# Side-chain replacements in an antibody Fv against a Cro/CI family transcriptional regulator

Sequence of the target, a Cro/CI family transcriptional regulator: MAPNSLGEIIKKIRVPVVAKACGCSPRAIYKWIANGSLPRTDYTDETNYAEKIALASGGQFTAAQIREVSKPKAA

Starting Fv, with the heavy and light chains each numbered sequentially: VH: EVKLQESGPSLVKPSQTLSLTCSVTGDSITSGNWSWIRQFPGNRLEYMGFVSYNGGAYYNPSLKSRISITRDTSKNQYYLDLNSVTTEDTAVYYCANGALDYWGQGTTVTVSS VL: DIELTQSPATLSVTPGNSVSISCRASQSLHEFSEFQPLFWYQQKSHESPRLLIKYADELESGIPSRFSGSGSGTDFTLSINSVETEDLAVYFCQQELGFLITFGGGTKLEIK

In silico complex, binder last:
Amino acid sequence: MAPNSLGEIIKKIRVPVVAKACGCSPRAIYKWIANGSLPRTDYTDETNYAEKIALASGGQFTAAQIREVSKPKAA
Amino acid sequence: EVKLQESGPSLVKPSQTLSLTCSVTGDSITSGNWSWIRQFPGNRLEYMGFVSYNGGAYYNPSLKSRISITRDTSKNQYYLDLNSVTTEDTAVYYCANGALDYWGQGTTVTVSS
Amino acid sequence: DIELTQSPATLSVTPGNSVSISCRASQSLHEFSEFQPLFWYQQKSHESPRLLIKYADELESGIPSRFSGSGSGTDFTLSINSVETEDLAVYFCQQELGFLITFGGGTKLEIK
Repeated sequence: MAPNSLGEIIKKIRVPVVAKACGCSPRAIYKWIANGSLPRTDYTDETNYAEKIALASGGQFTAAQIREVSKPKAA
Repeated sequence: EVKLQESGPSLVKPSQTLSLTCSVTGDSITSGNWSWIRQFPGNRLEYMGFVSYNGGAYYNPSLKSRISITRDTSKNQYYLDLNSVTTEDTAVYYCANGALDYWGQGTTVTVSS
Repeated sequence: DIELTQSPATLSVTPGNSVSISCRASQSLHEFSEFQPLFWYQQKSHESPRLLIKYADELESGIPSRFSGSGSGTDFTLSINSVETEDLAVYFCQQELGFLITFGGGTKLEIK
């Protein structure tokens, strides 16, 4: 399966699972979905949310895949 | 395909601990969250909690310190322990994956003296 | 806790007619308008629940298209168009906005 967005990945894992994996509130996860991207800190390696989501998926998705589908589009 | 199967005693005396096992095949329990749900006479469903991919757990606050959900990754099993049971804990107990799209068949547990 | 109230508790229908089952949440289920964490399950006698609808309106793979979900915020509906005799079951809604997952009390669909 080749997801097209961060929202598709998170919906497959389920929001409570992602929230617990990342140590974040469910509200924060819904914000990521609405933005289509992880927080900036995950792209600067200050946080490792993509890695935690990848592990919570049981290896269905890699951290690279998660970041790639989440990249901000050109302004 | 993920398959889940509950096992454990069908009769437990009041004040004892109810202990159930869920055996998982077709996926590793280190991949996601694994849930316990129970269904009372009269059909009401209650989500009991889950054990996470890293072994941490979340519990329904109504069950507070009576509940423990644990796992054994070498056996690919996870467990429910419910302490100090009463007749009000009589229910069908289901294990299920975190997405709640794969459920076990359920096991009936009666709490009676 | 977010409580889910289903109505009606019991519903009788002649095969071929359509029905709607209501689920009302005690708090709004949408943080964002994109999707809502409201799910519908079917449970036939002596079986475990079966997922029908995800995120309020997404039909689960393998579920007949006569089932559909709609609604937003606090009011949600499961619709069954042209009910068939095998649809005899109890139907539950379920939410997961926060960490605590809760279910509605169920609606028993009886076939006349």

All structures and binding outcomes here are computed predictions, and none has been measured in an assay.

Mutant 1. Heavy Gly98→His alters a CDR-H3 residue that only grazes Arg14, in a loop of the target. Upon this replacement, the complex is predicted to form more readily than with the starting design, and the mutant becomes the current lead. Heavy His98 rests against target Arg14 and Val17, while a salt bridge between light Glu31 and target Arg27 is lost. The imidazole ring probably fills space that glycine leaves empty, and the added contact appears to outweigh the lost ion pair.

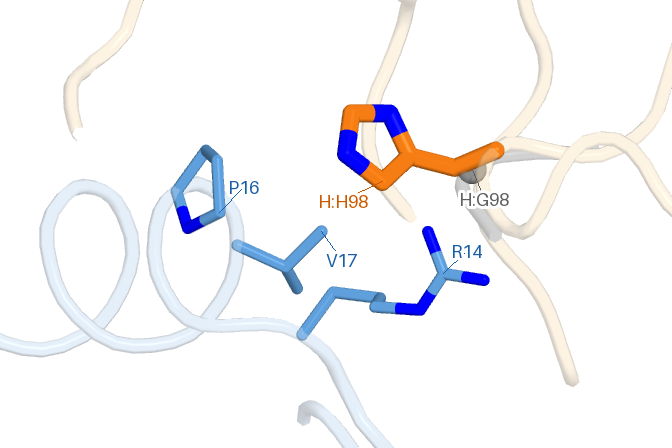
Heavy Gly98→His beside target Arg14, Pro16 and Val17, with the old side chain in gray, the new one in orange and target residues in blue. Here and below, any dashes link polar atoms that lie close in one sampled model; a bond that most other predictions lack is treated as absent in the text.

Mutant 2. Light Phe39→Gln replaces a CDR-L1 ring that lies against target Arg14. Engineered into the current lead, the replacement is predicted to loosen binding greatly, and it is not kept. The mutant has no reliably modelled position on the target, so its contacts cannot be described. An aromatic face can support an arginine through stacking and cation–π attraction, and a flexible, polar glutamine is probably a poor substitute in that role.

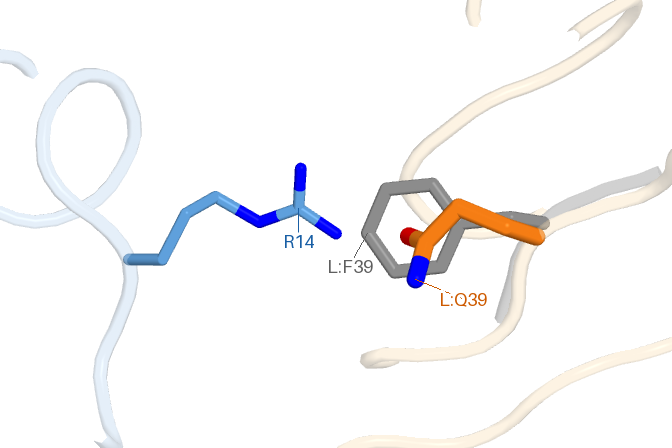
Light Phe39→Gln, shown with target Arg14.

Mutant 3. Light Phe39→Ile exchanges the same ring next to target Arg14 for a branched, nonpolar side chain. In short, the prediction is for much worse binding, and the current lead keeps its phenylalanine. Again, no dependable arrangement of the complex emerges. Because isoleucine is also hydrophobic, the result suggests that nonpolar character is not enough here, and that the reach or flat shape of the ring matters.

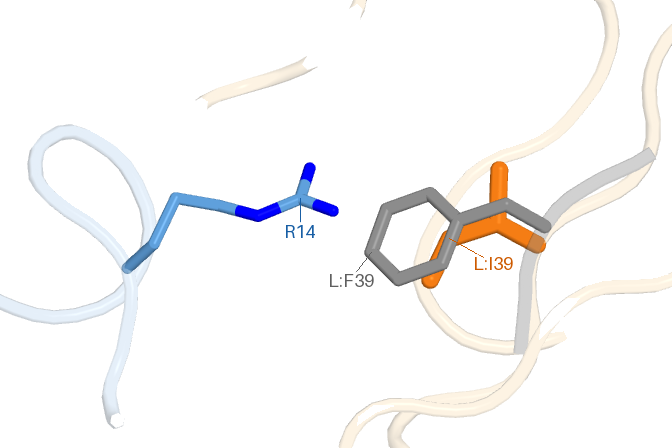
Light Phe39→Ile, shown with target Arg14.

Mutant 4. Heavy Ser31→Arg lengthens a CDR-H1 residue that makes only glancing contact with target Ser57 and Gly58. With this replacement, the modelled complex forms more readily, and the mutant becomes the current lead. Heavy Arg31 lies against Gly58, in a target loop. Elsewhere, heavy Phe50 loses contact with target Val17, and heavy His98 and light Glu96 no longer fit closely against target Arg14. Glycine leaves its backbone exposed, and the long arginine side chain may cover that surface better than serine can. No salt bridge appears for the new residue, so there is no direct sign that its charge is responsible.

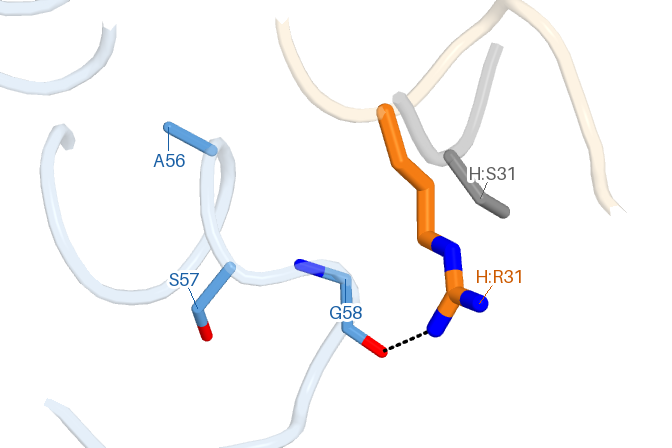
Heavy Ser31→Arg near target Ala56, Ser57 and Gly58, with the previous binder superimposed on the new pose.

Mutant 5. Light Phe99→Leu alters a CDR-L3 residue whose ring touches Pro16, Ala19, Lys20 and Pro26, all in target helices. Introduced into the current lead, the replacement weakens predicted binding and is set aside. Light Leu99 still reaches both prolines but no longer meets target Ala19 or Lys20. The patch offers proline rings, a methyl group and the hydrocarbon stem of a lysine, and leucine is probably too small to span it all.

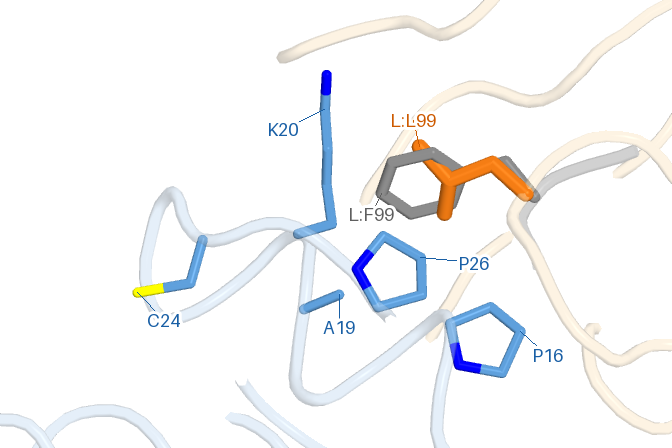
Light Phe99→Leu among target Pro16, Ala19, Lys20, Cys24 and Pro26.

Mutant 6. Light Ser33→Glu places a negative charge at a CDR-L1 position that sits against Tyr30, in a target helix. The computed verdict is likely worse binding, so the serine stays. Light Glu33 also touches target Tyr30 and gains no salt bridge. The contacts alone do not account for the decline, although partly shielding a carboxylate from water without a compensating partner could carry a cost.

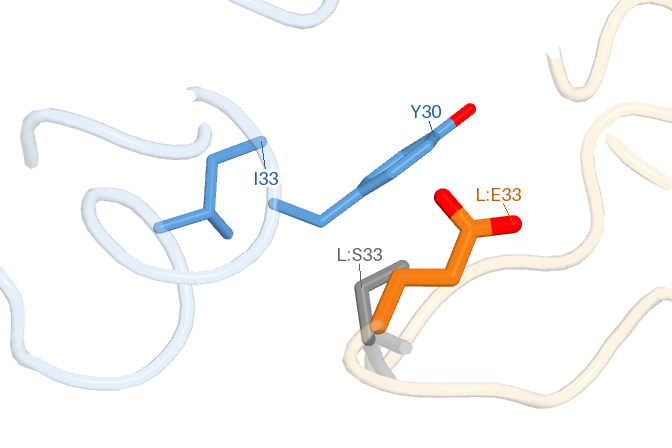
Light Ser33→Glu near target Tyr30 and Ile33.

Mutant 7. Light Phe32→Asp replaces the neighboring CDR-L1 ring, which leans on target Arg27 and Tyr30. After this replacement, the complex is expected to form far less readily, and the current lead is unchanged. Light Asp32 holds no persistent contact with the target, and light His30 now meets target Tyr30. Although aspartate could in principle pair with target Arg27, no such pair forms. The site seems to favor a broad side chain that can lie along both arginine and tyrosine, and the new histidine contact does not make up for its removal.

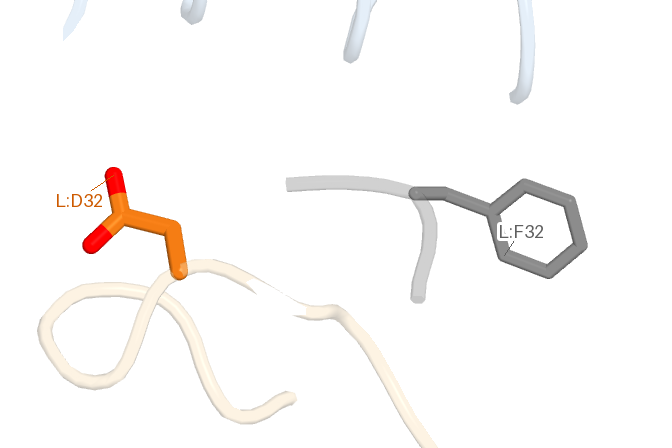
Light Phe32→Asp, with the previous binder superimposed on the new pose and no target residue near enough to be drawn.

Mutant 8. Heavy Arg31→Asn shortens the CDR-H1 side chain that covers target Gly58. Built into the current lead, the replacement sharply loosens modelled binding, and arginine is retained. Heavy Asn31 merely brushes target Ser57 and Gly58, much as the original serine did. Heavy His98 regains its contact with target Arg14, and light Glu96 gains a backbone hydrogen bond with target Tyr30, but these do not offset the change. The serine and asparagine results together suggest that reach matters at this position, though the contacts leave the size of the drop unexplained.

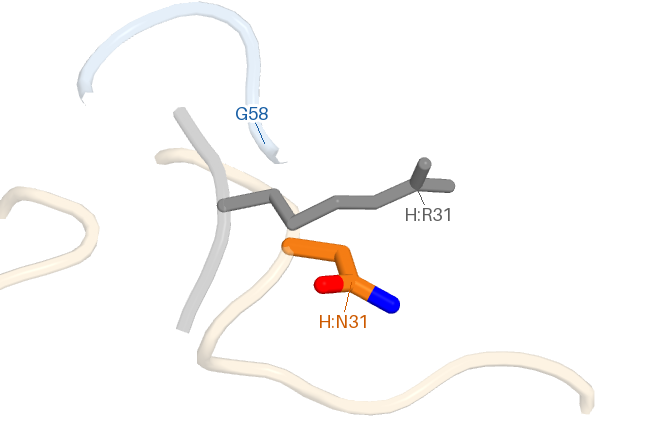
Heavy Arg31→Asn near target Gly58, with the previous binder superimposed on the new pose.

Mutant 9. Light Ile101→Leu moves the branch point of a CDR-L3 side chain that has no lasting contact with the target. In brief, better binding is predicted, and the mutant becomes the current lead. Light Leu101 also stays clear of the target, but light Glu96 gains a backbone hydrogen bond with target Tyr30. The effect is presumably indirect, perhaps through a small adjustment of CDR-L3. The hydrogen bond is an incomplete explanation, since it also appears in mutant 8, which fares much worse.

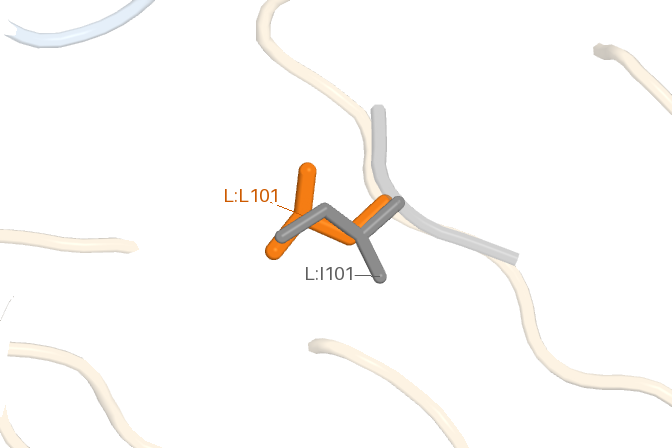
Light Ile101→Leu, with no target residue close enough to be shown.

Mutant 10. Light Glu96→Leu changes a CDR-L3 residue that forms a salt bridge with target Arg14, touches target Pro16 and makes the backbone hydrogen bond with target Tyr30. Upon this replacement, the computed complex forms much less readily, and the glutamate is kept. The mutant cannot be placed on the target with confidence. Leucine has roughly the bulk of glutamate but no charge, so the likely cause is that target Arg14 is left without its counter-charge in the interface.

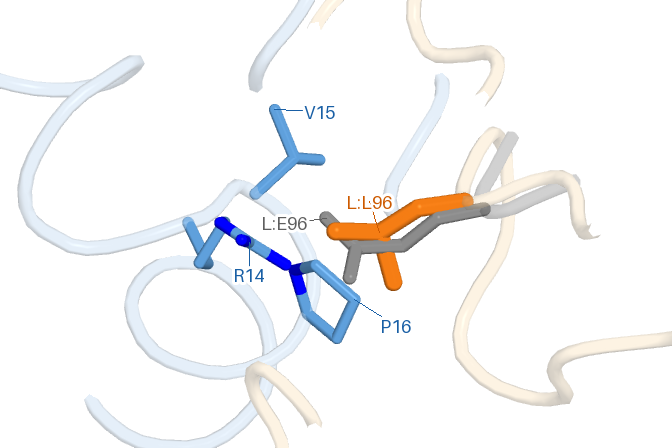
Light Glu96→Leu near target Arg14, Val15 and Pro16, with the mutant superimposed on the earlier design's pose.

Mutant 11. Light Tyr55→Glu alters a CDR-L2 residue that lies along Lys11, in a target helix, and hydrogen-bonds to both the backbone of that lysine and target Arg14. Engineered into the current lead, the replacement is predicted to loosen binding and is not carried forward. Light Glu55 still touches target Lys11, but the hydrogen bonds disappear and no salt bridge takes their place. An opposite charge alone seems insufficient here, probably because the tyrosine ring both covers the lysine and holds a hydroxyl where it can bond.

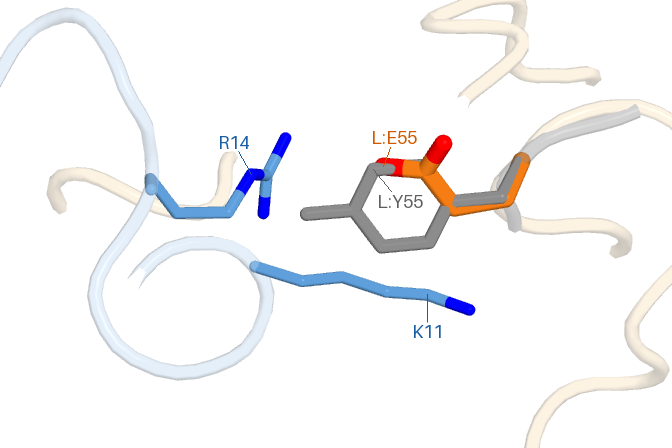
Light Tyr55→Glu beside target Lys11 and Arg14.

Mutant 12. Light Tyr55→Ser keeps a hydroxyl but removes the ring at the same position, where tyrosine engages target Lys11 and Arg14. The short answer from the prediction is likely worse binding, and tyrosine remains in the current lead. Light Ser55 scarcely reaches target Lys11 and makes neither of the hydrogen bonds. Light Glu96 also loses its backbone hydrogen bond with target Tyr30. Taken with the glutamate result, this suggests that a polar group is useful here when a long, rigid side chain carries it to its partners.

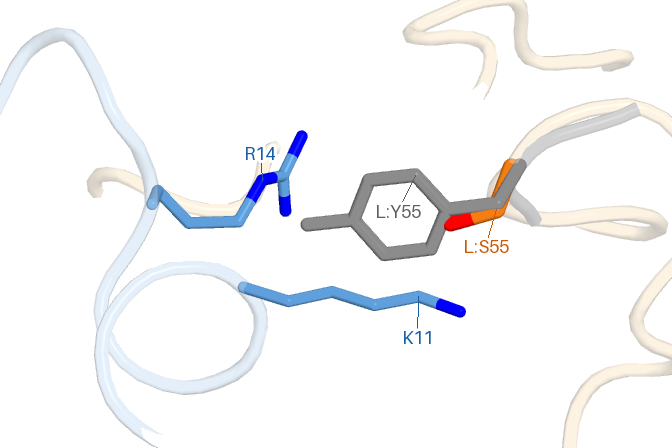
Light Tyr55→Ser beside target Lys11 and Arg14.

Mutant 13. Heavy Ala57→Gln enlarges a CDR-H2 residue whose backbone hydrogen-bonds to target Lys20. With this replacement, the complex is predicted to form about as readily as before, and the current lead keeps its alanine. Heavy Gln57 makes the same hydrogen bond and adds no other contact. Because the interaction runs through the main chain, the identity of the side chain probably matters little.

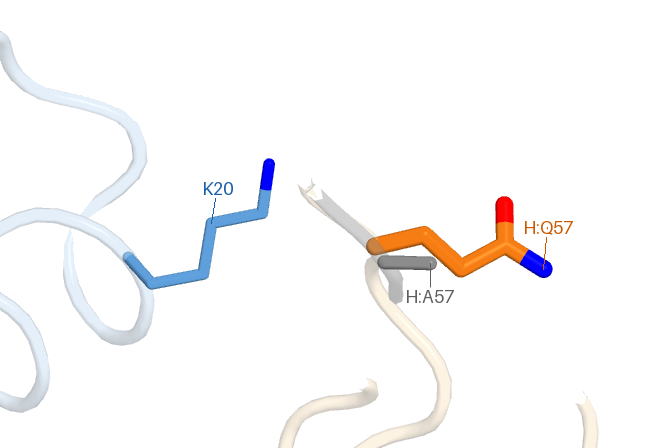
Heavy Ala57→Gln, shown with target Lys20.

Mutant 14. Light Phe39→Leu returns to the CDR-L1 ring that supports target Arg14. Placed in the current lead, the replacement greatly weakens predicted binding and is discarded. Light Leu39 makes only marginal contact with the arginine. Glutamine, isoleucine and leucine thus all cause large predicted losses, despite their differences in polarity and branching. The simplest inference is that this site needs the size and flat aromatic face that all of them lack.

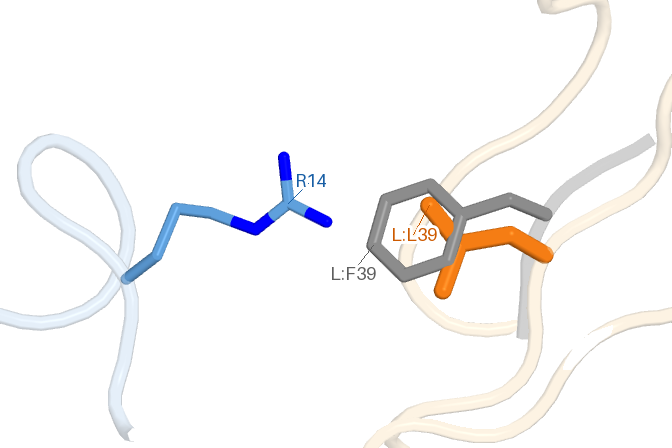
Light Phe39→Leu, shown with target Arg14.

Mutant 15. Heavy Ser52→Ile puts a branched, nonpolar side chain at a CDR-H2 position that only just reaches target Lys20. In short, the model points to better binding, and the mutant becomes the current lead. Heavy Ile52 nestles against Val17, Lys20 and Ala21 on a target helix. Nearby, heavy Phe50 gains contact with target Pro16, and heavy Asn33 and Tyr53 gain hydrogen bonds to the backbones of target Ala56 and Lys52, respectively. The contact of heavy Arg31 with target Ser57 is lost, as are the backbone hydrogen bonds of heavy Gly32 with target Ala56 and of light Glu96 with target Tyr30. Isoleucine probably helps by covering a largely nonpolar patch that serine leaves open, with the surrounding loops adjusting to it.

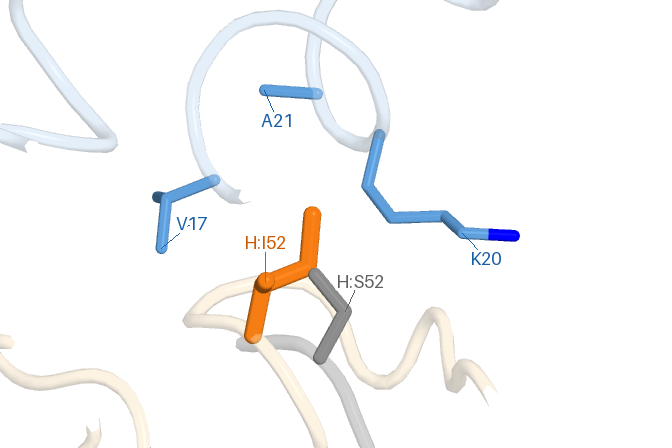
Heavy Ser52→Ile beside target Val17, Lys20 and Ala21.

The best design overall is mutant 15, which carries heavy Ser31→Arg/Ser52→Ile/Gly98→His and light Ile101→Leu. It is predicted to bind far better than the starting design, and its interface is modelled with confidence.

Final Fv: VH: EVKLQESGPSLVKPSQTLSLTCSVTGDSITRGNWSWIRQFPGNRLEYMGFVIYNGGAYYNPSLKSRISITRDTSKNQYYLDLNSVTTEDTAVYYCANHALDYWGQGTTVTVSS VL: DIELTQSPATLSVTPGNSVSISCRASQSLHEFSEFQPLFWYQQKSHESPRLLIKYADELESGIPSRFSGSGSGTDFTLSINSVETEDLAVYFCQQELGFLLTFGGGTKLEIK

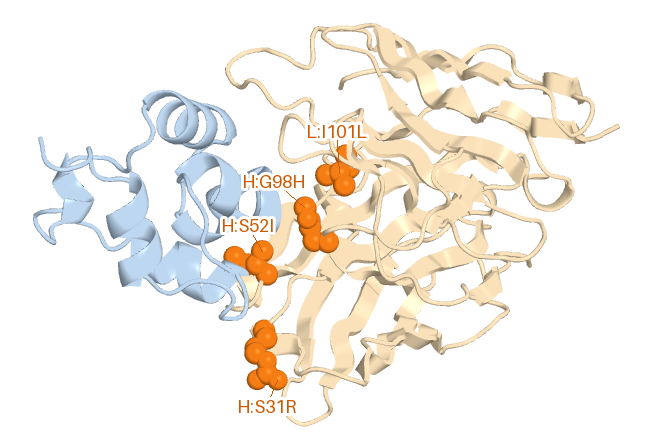
The complete final complex, with the target in pale blue, the binder in pale orange and the side chains that differ from the start as orange spheres.

The predictions favor a binder that surrounds target Arg14 with an aromatic ring at light 39, an acidic side chain at light 96 and a hydrogen-bonding tyrosine at light 55, which also engages target Lys11. They favor phenylalanine at light 32, against target Arg27 and Tyr30, and at light 99, across target Pro16, Ala19, Lys20 and Pro26. Heavy Asn33, Phe50, Tyr53 and Ala99 and light Phe35, Glu58 and Leu97 also contribute to the modelled interface, but are not varied here.

On the heavy chain, the predicted gains come where a small residue that hardly reaches the target gives way to a larger one. The favored choices are histidine at heavy 98 beside target Arg14 and Val17, isoleucine at heavy 52 over target Val17, Lys20 and Ala21, and the long side chain of arginine at heavy 31 over target Gly58. Leucine is preferred to isoleucine at light 101, apparently for indirect reasons, while heavy 57 accepts either alanine or glutamine.

The predictions argue against exchanging the light-chain aromatic residues for smaller side chains, removing the charge at light 96 or shortening heavy 31. They also disfavor acidic residues at light 32, 33 and 55, where none finds a salt bridge despite the basic residues on this face of the target.